# Editing an antibody Fv against a YlxR domain-containing protein

The target, a YlxR domain-containing protein, possibly one domain of it: MDPVRTCIGCRSRAPRSSLLRVVAQQSRVLADTSAVLPGRGAWLHPTLECLRLAQRRRAFGRALRVTGELDTSDLENRLNG

The starting antibody Fv, heavy and light variable domains: VH: QVQLQQSGAELARPGASVKLSCKASGYTFTDYFINWVKQRTGQGLEWIGEIYPKEGITYYNEKFKGKATLTADKSSSTAYMQLSSLTSEDSAVYFCTREPAVDDDDIDDREYWGQGTLVTVSA VL: QAVVTQESALTTSPGETVTLTCRSSTGASIEYMGINWVQEKPDHLFTGLIGGTSNRAPGVPARFSGSLIGDKAALTITGAQTEDEAIYFCALDTPSTTVFGGGTKLTVL

Here is the predicted structure of the unmutated complex.
């Protein structure tokens, strides 16, 4: 009943409730905290460590099925703090 | 089925350069990072760096910046590592291994390794 | 730079359960690092066993499992076999680099 998803940063499996859904819109990666935004989503631990791992692995474009460069700055600002 | 075939042993003098190759087969070359790893006799493993052939993006261990240069040729499914300004500290066996760039449930991070290339640097 | 620490050597017997550990010197949240386990057999025969801390690679025997125990990553071999005698490395992925541990030599007597 508690679905499990893979974090695209560390690649560990985790309960969906512990992960942040992200989507691509207009070449930007947006956090989808209520899991309501349309489009293909991916799942990420809401930590700078996993964000940086996903950036290193070029995981956002692959997981979100987007060609070209993705701007992760909104997500970075959200997780800084 | 997945294979990483590495080039043959190298004997080099101090100050020279060598270029090692890692030819991939049995999978989609551009879906995986190629990592390079150093093993000196009686010592553990050191990660040198990696390349994502689809984009040509590289990451290096800071220790090996200026020493190693990673490239890839998508048309031949071959990754390369050039080692420059060789010293005796560079004498080691060098391995390539692959790591997926995708987020699927079949995690095969560094499951498949090349057979290694011995580099010997002698005066 | 992080240092990754593993037991230098462990001895077990066929059929026993043995656990190898892997710890980062930073003490940071290891759960958010990408953790791999790799087996080395003679002569330089490397095989990756575990990725993403606990995900067994395809074709790897079910007796191998990965987990987190406190601040350590763990590789557990349930029912060790003589062919499991090997050196086991863990690797930690960070945003900028990958760090291998020193390796654990497992002897199966």
């Amino acid at each position: 009943m508690d679905p499990v998803r893979t974090c695209i940063g560390c690649r560990s499996r985790a309960p969906r409730s512990s992960l942040l859904r992200v989507v691509a819109q207009q070449s930007r990666v947006l956090a989808d905290t209520s899991a309501v935004l349309p489009g293909r989503g991916a799942w990420l631990h809401p930590t700078l460590e996993c964000l940086r791992l996903a950036q290193r692995r070029r995981a956002f474009g692959r997981a979100l099925r987007v060609t070209g460069e993705l701007d992760t700055s909104d997500l970075e600002n959200r997780l800084n703090g | 089925q997945v294979q990483l075939q590495q080039s043959g042993a190298e004997l080099a003098r101090p100050g020279a350069s060598v270029k090692l190759s890692c030819k991939a087969s049995g999978y989609t070359f551009t879906d995986y990072f190629i990592n390079w790893v150093k093993q000196r006799t009686g010592q553990g493993l050191e990660w040198i760096g990696e390349i994502y052939p689809k984009e040509g993006i590289t990451y290096y261990n800071e220790k090996f910046k200026g020493k190693a240069t990673l490239t890839a040729d998508k048309s031949s499914s071959t990754a390369y590592m050039q080692l420059s300004s060789l010293t005796s500290e560079d004498s080691a066996v060098y391995f390539c291994t692959r790591e997926p760039a995708v987020d699927d449930d079949d995690i095969d991070d560094r499951e498949y390794w090349g057979q290694g290339t011995l580099v010997t640097v002698s005066a | 730079q992080a240092v990754v620490t593993q037991e230098s050597a462990l001895t077990t017997s066929p059929g026993e359960t043995v656990t190898l550990t892997c710890r980062s010197s930073t003490g940071a949240s290891i759960e958010y690092m990408g953790i791999n386990w790799v087996q080395e057999k003679p002569d330089h025969l490397f095989t990756g066993l575990i990725g993403g801390t606990s995900n067994r690679a395809p074709g790897v025997p079910a007796r191998f499992s990965g987990s987190l125990i406190g601040d350590k990553a763990a590789l557990t071999i349930t029912g060790a076999q003589t062919e499991d005698e090997a050196i086991y490395f863990c690797a930690l992925d960070t945003p900028s680099t990958t760090v291998f541990g020193g390796g654990t030599k497992l002897t199966v007597l």

The site was rich in arginine. Target R56, R57 and R62 lay in helices, R58 in a loop, and R11 and R13 in a strand. The Fv met them with acidic side chains, aromatic rings and hydrogen bonds.

All structures and binding outcomes here were computed, with no affinity measurements behind them. Numbering runs sequentially along each chain, and binder residues are marked heavy or light. Each step edited the parent, the best design up to that point.

## Heavy F33I

In the heavy F33I variant, predicted recognition of the target was poorer than in the parent. The phenylalanine, in CDR-H1, had rested against target R57. The isoleucine could not be placed reliably, so the model offered no structural explanation, and the edit was dropped.

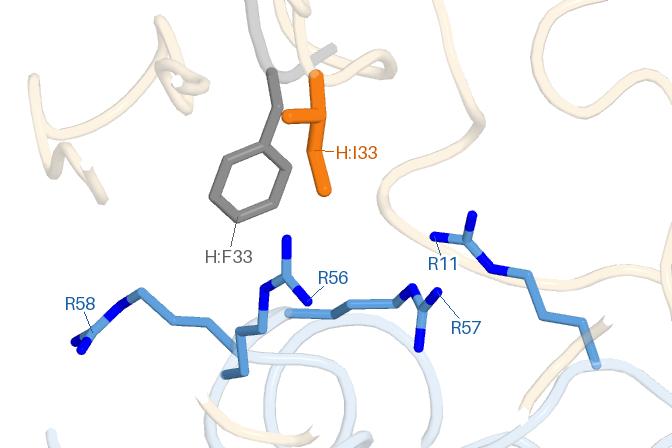
Heavy F33I near target R11, R56, R57 and R58, with the old side chain gray, the new one orange and target residues blue. Each close-up shows one of several predicted models, with close polar atoms joined by dashes; a bond that most other predictions lack is treated as absent in the text.

## Heavy A101Q

The predicted binding verdict on heavy A101Q was an improvement. In CDR-H3, the alanine had only grazed target R57, A59 and R62, whereas the longer glutamine packed against R62. That contact may have helped, although salt bridges from heavy E50 to target R57 and heavy D105 to target R13 disappeared. The variant became the parent.

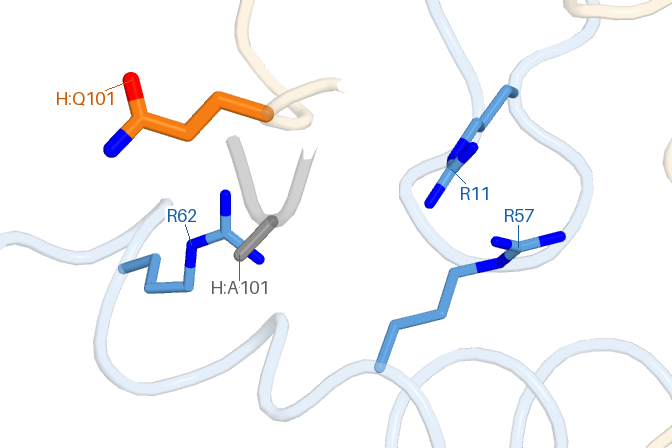
Heavy A101Q with target R11, R57 and R62.

## Heavy F33I on the Q101 background

Grafting heavy F33I onto this parent loosened its modelled grip on the target. The phenylalanine had covered both target R57 and R58, but isoleucine reached only R57. Heavy Y52 and E55 also lost their contacts with R58, despite new hydrogen bonds to the target backbone nearby. A flat ring probably suited the planar arginine groups better than a branched chain, and phenylalanine stayed.

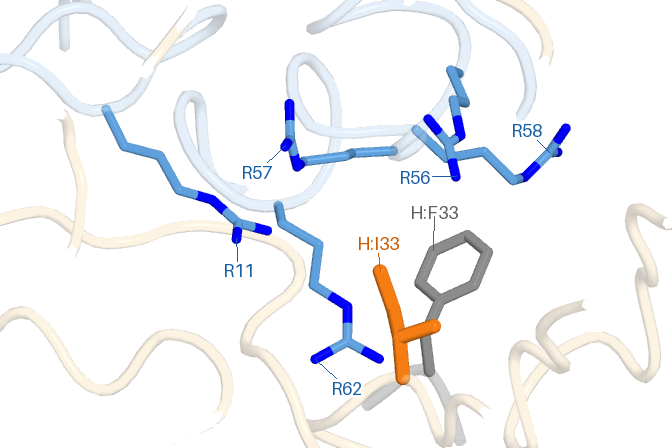
Heavy F33I with target R11, R56, R57, R58 and R62.

## Heavy V102F

With heavy V102F, computed recognition improved over the parent. The CDR-H3 valine had touched target I8 and R11. Phenylalanine spread across target T6, I8, A59 and A63, and its backbone hydrogen-bonded to target R62. The larger ring appeared to exploit a comparatively nonpolar patch among the charges. The edit was carried forward.

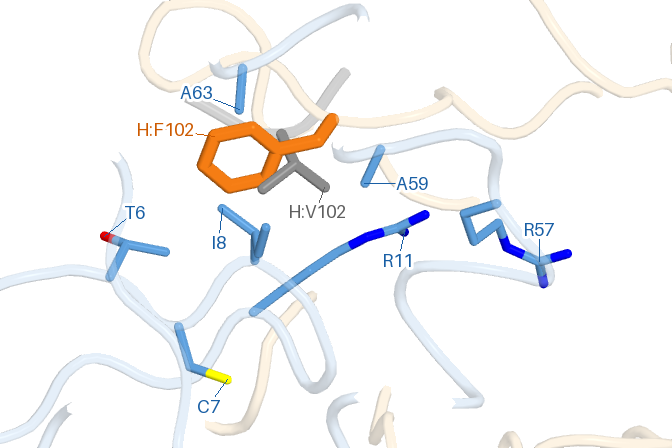
Heavy V102F among target T6, I8, R11, A59 and A63.

## Light T98V

For light T98V, predicted binding worsened sharply. The CDR-L3 threonine had hydrogen-bonded to target R56, which valine scarcely reached. The two side chains are nearly the same shape, but valine has a methyl in place of the hydroxyl, so the missing bond was the likeliest cause. Threonine was retained.

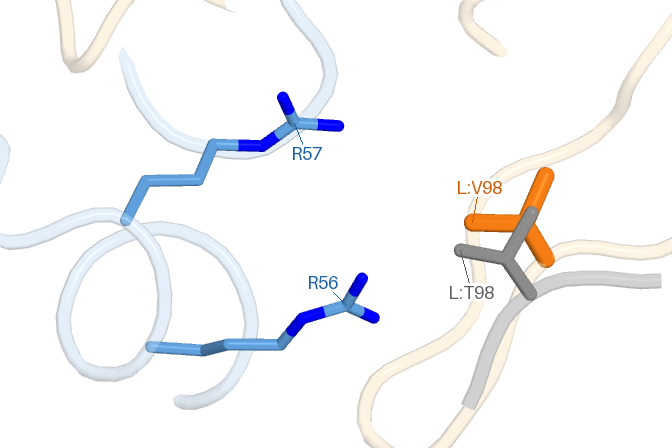
Light T98V beside target R56 and R57.

## Light D93E

Introducing light D93E tightened the expected grip on the target. Both acids at this CDR-L3 position formed a salt bridge with target R57. With glutamate, heavy F33 and E55 gained packing against target R58 and heavy Q101 hydrogen-bonded to target R62, while heavy F102 left target I8. The extra methylene may have preserved the charge pair while letting the neighbouring loops settle differently. This variant became the parent.

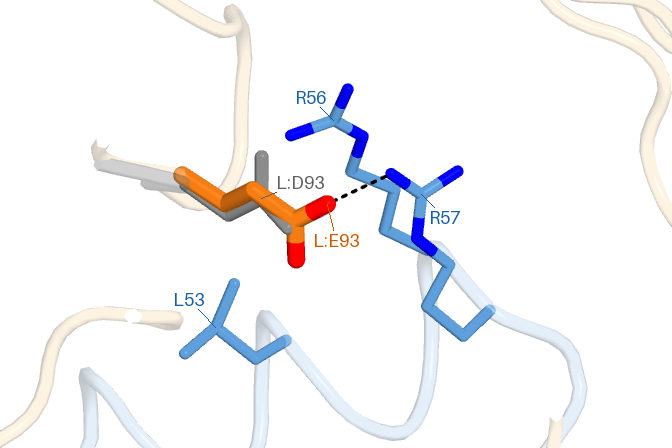
Light D93E with target L53, R56 and R57.

## Heavy Q101A

In the heavy Q101A revertant, predicted recognition was poorer than in the parent. Glutamine's hydrogen bond and packing with target R62 vanished, and alanine merely brushed target R11. The result agreed with the earlier preference for glutamine over alanine, though it did not prove the R62 contact essential. Glutamine stayed.

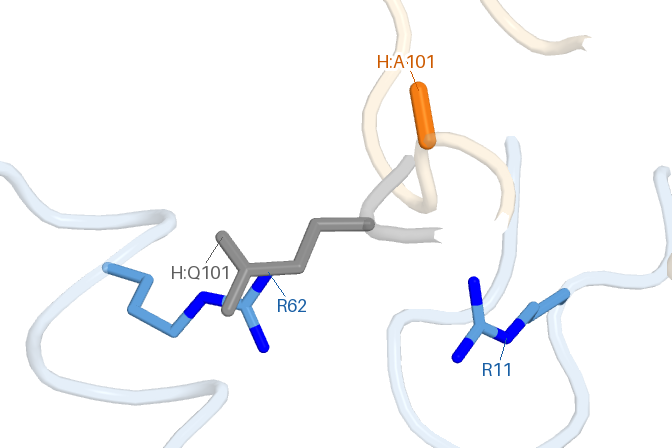
Heavy Q101A with target R11 and R62.

## Heavy I57V

The computed verdict on heavy I57V was essentially steady binding. Both isoleucine and valine at this CDR-H2 position lay against target R58, so the extra carbon seemed to add little. The parent was kept.

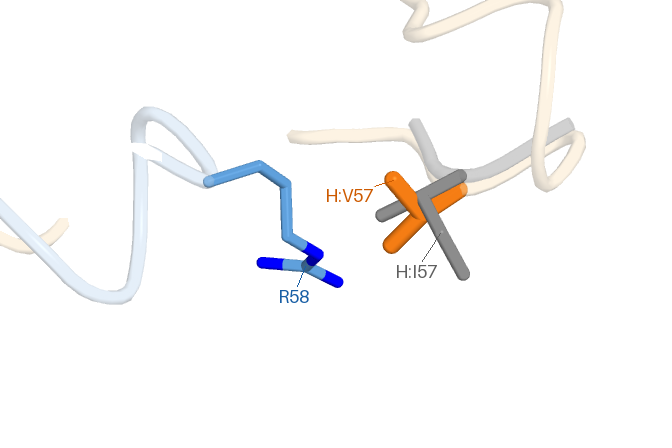
Heavy I57V beside target R58.

## Heavy Y59F

Placing heavy Y59F in the parent left its modelled grip about the same. The CDR-H2 ring packed against target R56 with or without its hydroxyl, which had made no hydrogen bond to the target in this parent. The edit was not adopted.

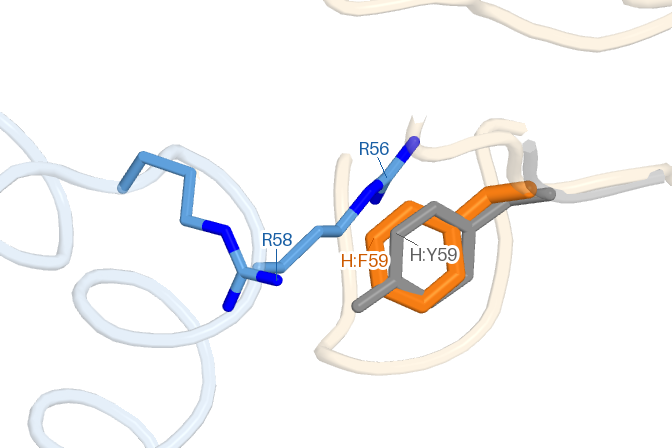
Heavy Y59F with target R56 and R58.

## Heavy P100T

With heavy P100T, predicted recognition fell below that of the parent. The backbone hydrogen bond from this CDR-H3 position to target R11 survived, but neighbouring heavy E99 exchanged its salt bridge with target R57 for one with R62. Proline restricts the backbone and may have held the loop in a favorable shape. It was retained.

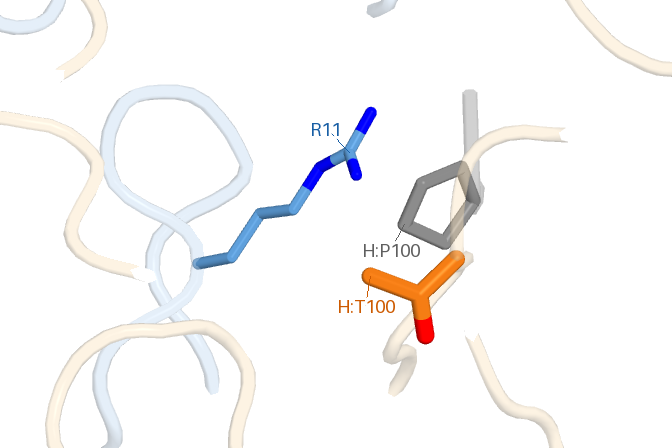
Heavy P100T beside target R11.

## Light E93W

For light E93W, the computed verdict was weaker binding. Tryptophan packed against target R56 and R57 but gave up the salt bridge to R57, and heavy E50 lost its own bridge to that arginine. Added bulk apparently could not replace the charge here, and the edit was discarded.

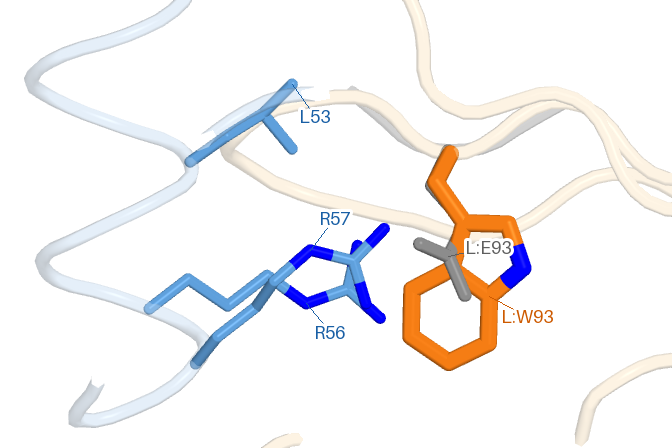
Light E93W with target L53, R56 and R57.

## Light E93Y

Grafting light E93Y onto the parent loosened its predicted grip. Tyrosine touched target L53, R56 and R57 and hydrogen-bonded to R56, yet the same two salt bridges to R57 were lost. With both aromatics, a wider set of contacts seemed to matter less than an acid at this position. Glutamate stayed.

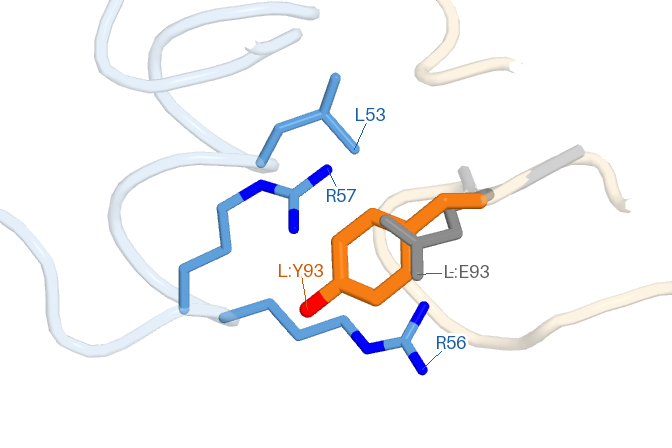
Light E93Y with target L53, R56 and R57.

## Light G52P

In the light G52P variant, modelled recognition was far poorer than in the parent. The CDR-L2 glycine had skimmed target C10, R11 and S12, while proline pressed against R11. These contacts did not explain so large a loss. Proline may have strained a backbone that depended on glycine's freedom, and it was rejected.

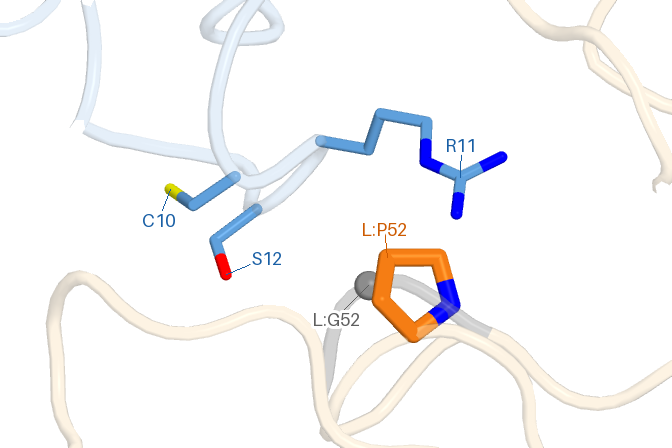
Light G52P facing target C10, R11 and S12.

## Heavy E99A

The predicted verdict on heavy E99A was little change in binding. This CDR-H3 glutamate had packed against and formed salt bridges with target R11 and R57, whereas alanine made no lasting target contact. The tolerance was not evident from the contacts, though the cost of stripping water from the acid may have offset its attraction. The parent was kept.

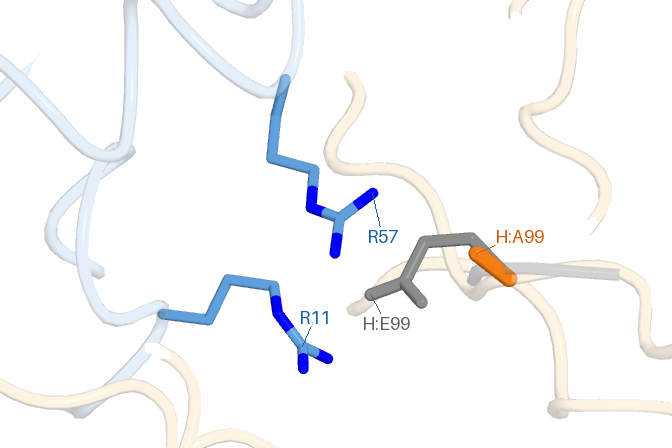
Heavy E99A with target R11 and R57.

## Heavy Q101G

Introducing heavy Q101G left the expected grip roughly unchanged. Glycine lost glutamine's contacts with target R62, but heavy Y52 packed against that arginine and heavy E99 formed a salt bridge to it. A more flexible loop may have allowed compensation that alanine did not. Glutamine was retained, though it appeared replaceable.

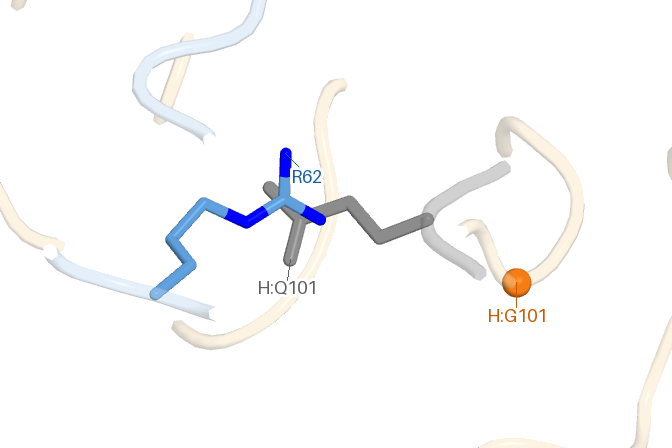
Heavy Q101G near target R62.

## Heavy Y52F

With heavy Y52F, computed recognition was about equal to that of the parent. Either ring at this CDR-H2 position packed against target R58, suggesting that the hydroxyl contributed little. The parent stood.

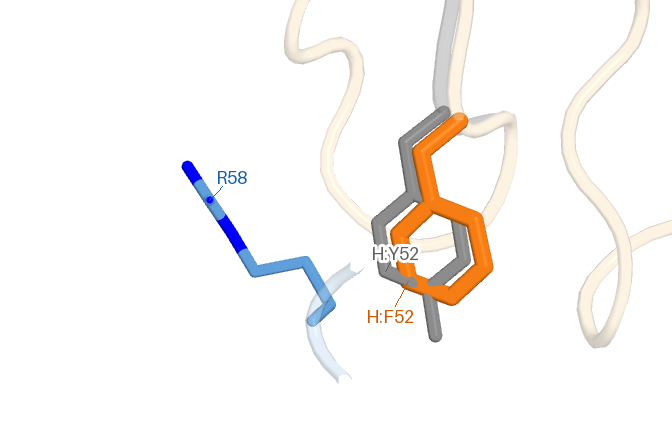
Heavy Y52F beside target R58.

## The resulting design

The best design carried heavy A101Q + heavy V102F + light D93E. It was predicted to bind far better than the starting Fv, and its interface was modelled with confidence.

Its sequences: VH: QVQLQQSGAELARPGASVKLSCKASGYTFTDYFINWVKQRTGQGLEWIGEIYPKEGITYYNEKFKGKATLTADKSSSTAYMQLSSLTSEDSAVYFCTREPQFDDDDIDDREYWGQGTLVTVSA VL: QAVVTQESALTTSPGETVTLTCRSSTGASIEYMGINWVQEKPDHLFTGLIGGTSNRAPGVPARFSGSLIGDKAALTITGAQTEDEAIYFCALETPSTTVFGGGTKLTVL

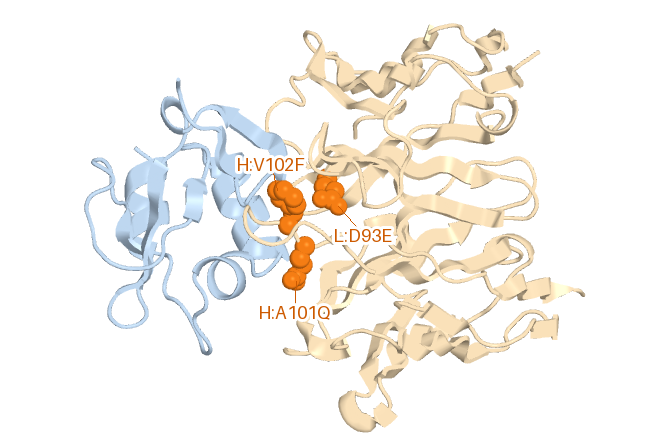
The final complex, with the target pale blue, the binder pale orange and the side chains that differ from the start as orange spheres.

## What the target asked of a binder

The predictions favored a mixture of acids, hydrogen bonds and rings around target R56, R57 and R58. Light position 93 was best served by glutamate paired with R57, light 98 by threonine's hydroxyl at R56, and heavy 33 by phenylalanine across R57 and R58. Heavy 52 and 59 accepted either tyrosine or phenylalanine, and heavy 57 either isoleucine or valine.

In CDR-H3, the models preferred proline at heavy 100 and glutamine or glycine at heavy 101. They favored phenylalanine over valine at heavy 102, although its packing was not prominent in the final model. Untested contacts completed the interface, including heavy D103, D104 and D105 with target R13, R40 and R65, and light Y32 around target H45 and C50.

The predictions argued most strongly against valine at light 98 and proline at light 52. They also disfavored aromatics at light 93, isoleucine at heavy 33, threonine at heavy 100 and alanine at heavy 101. Even on this basic surface, salt bridges differed in apparent worth: replacing the acid at light 93 weakened predicted binding, while removing the one at heavy 99 made little difference.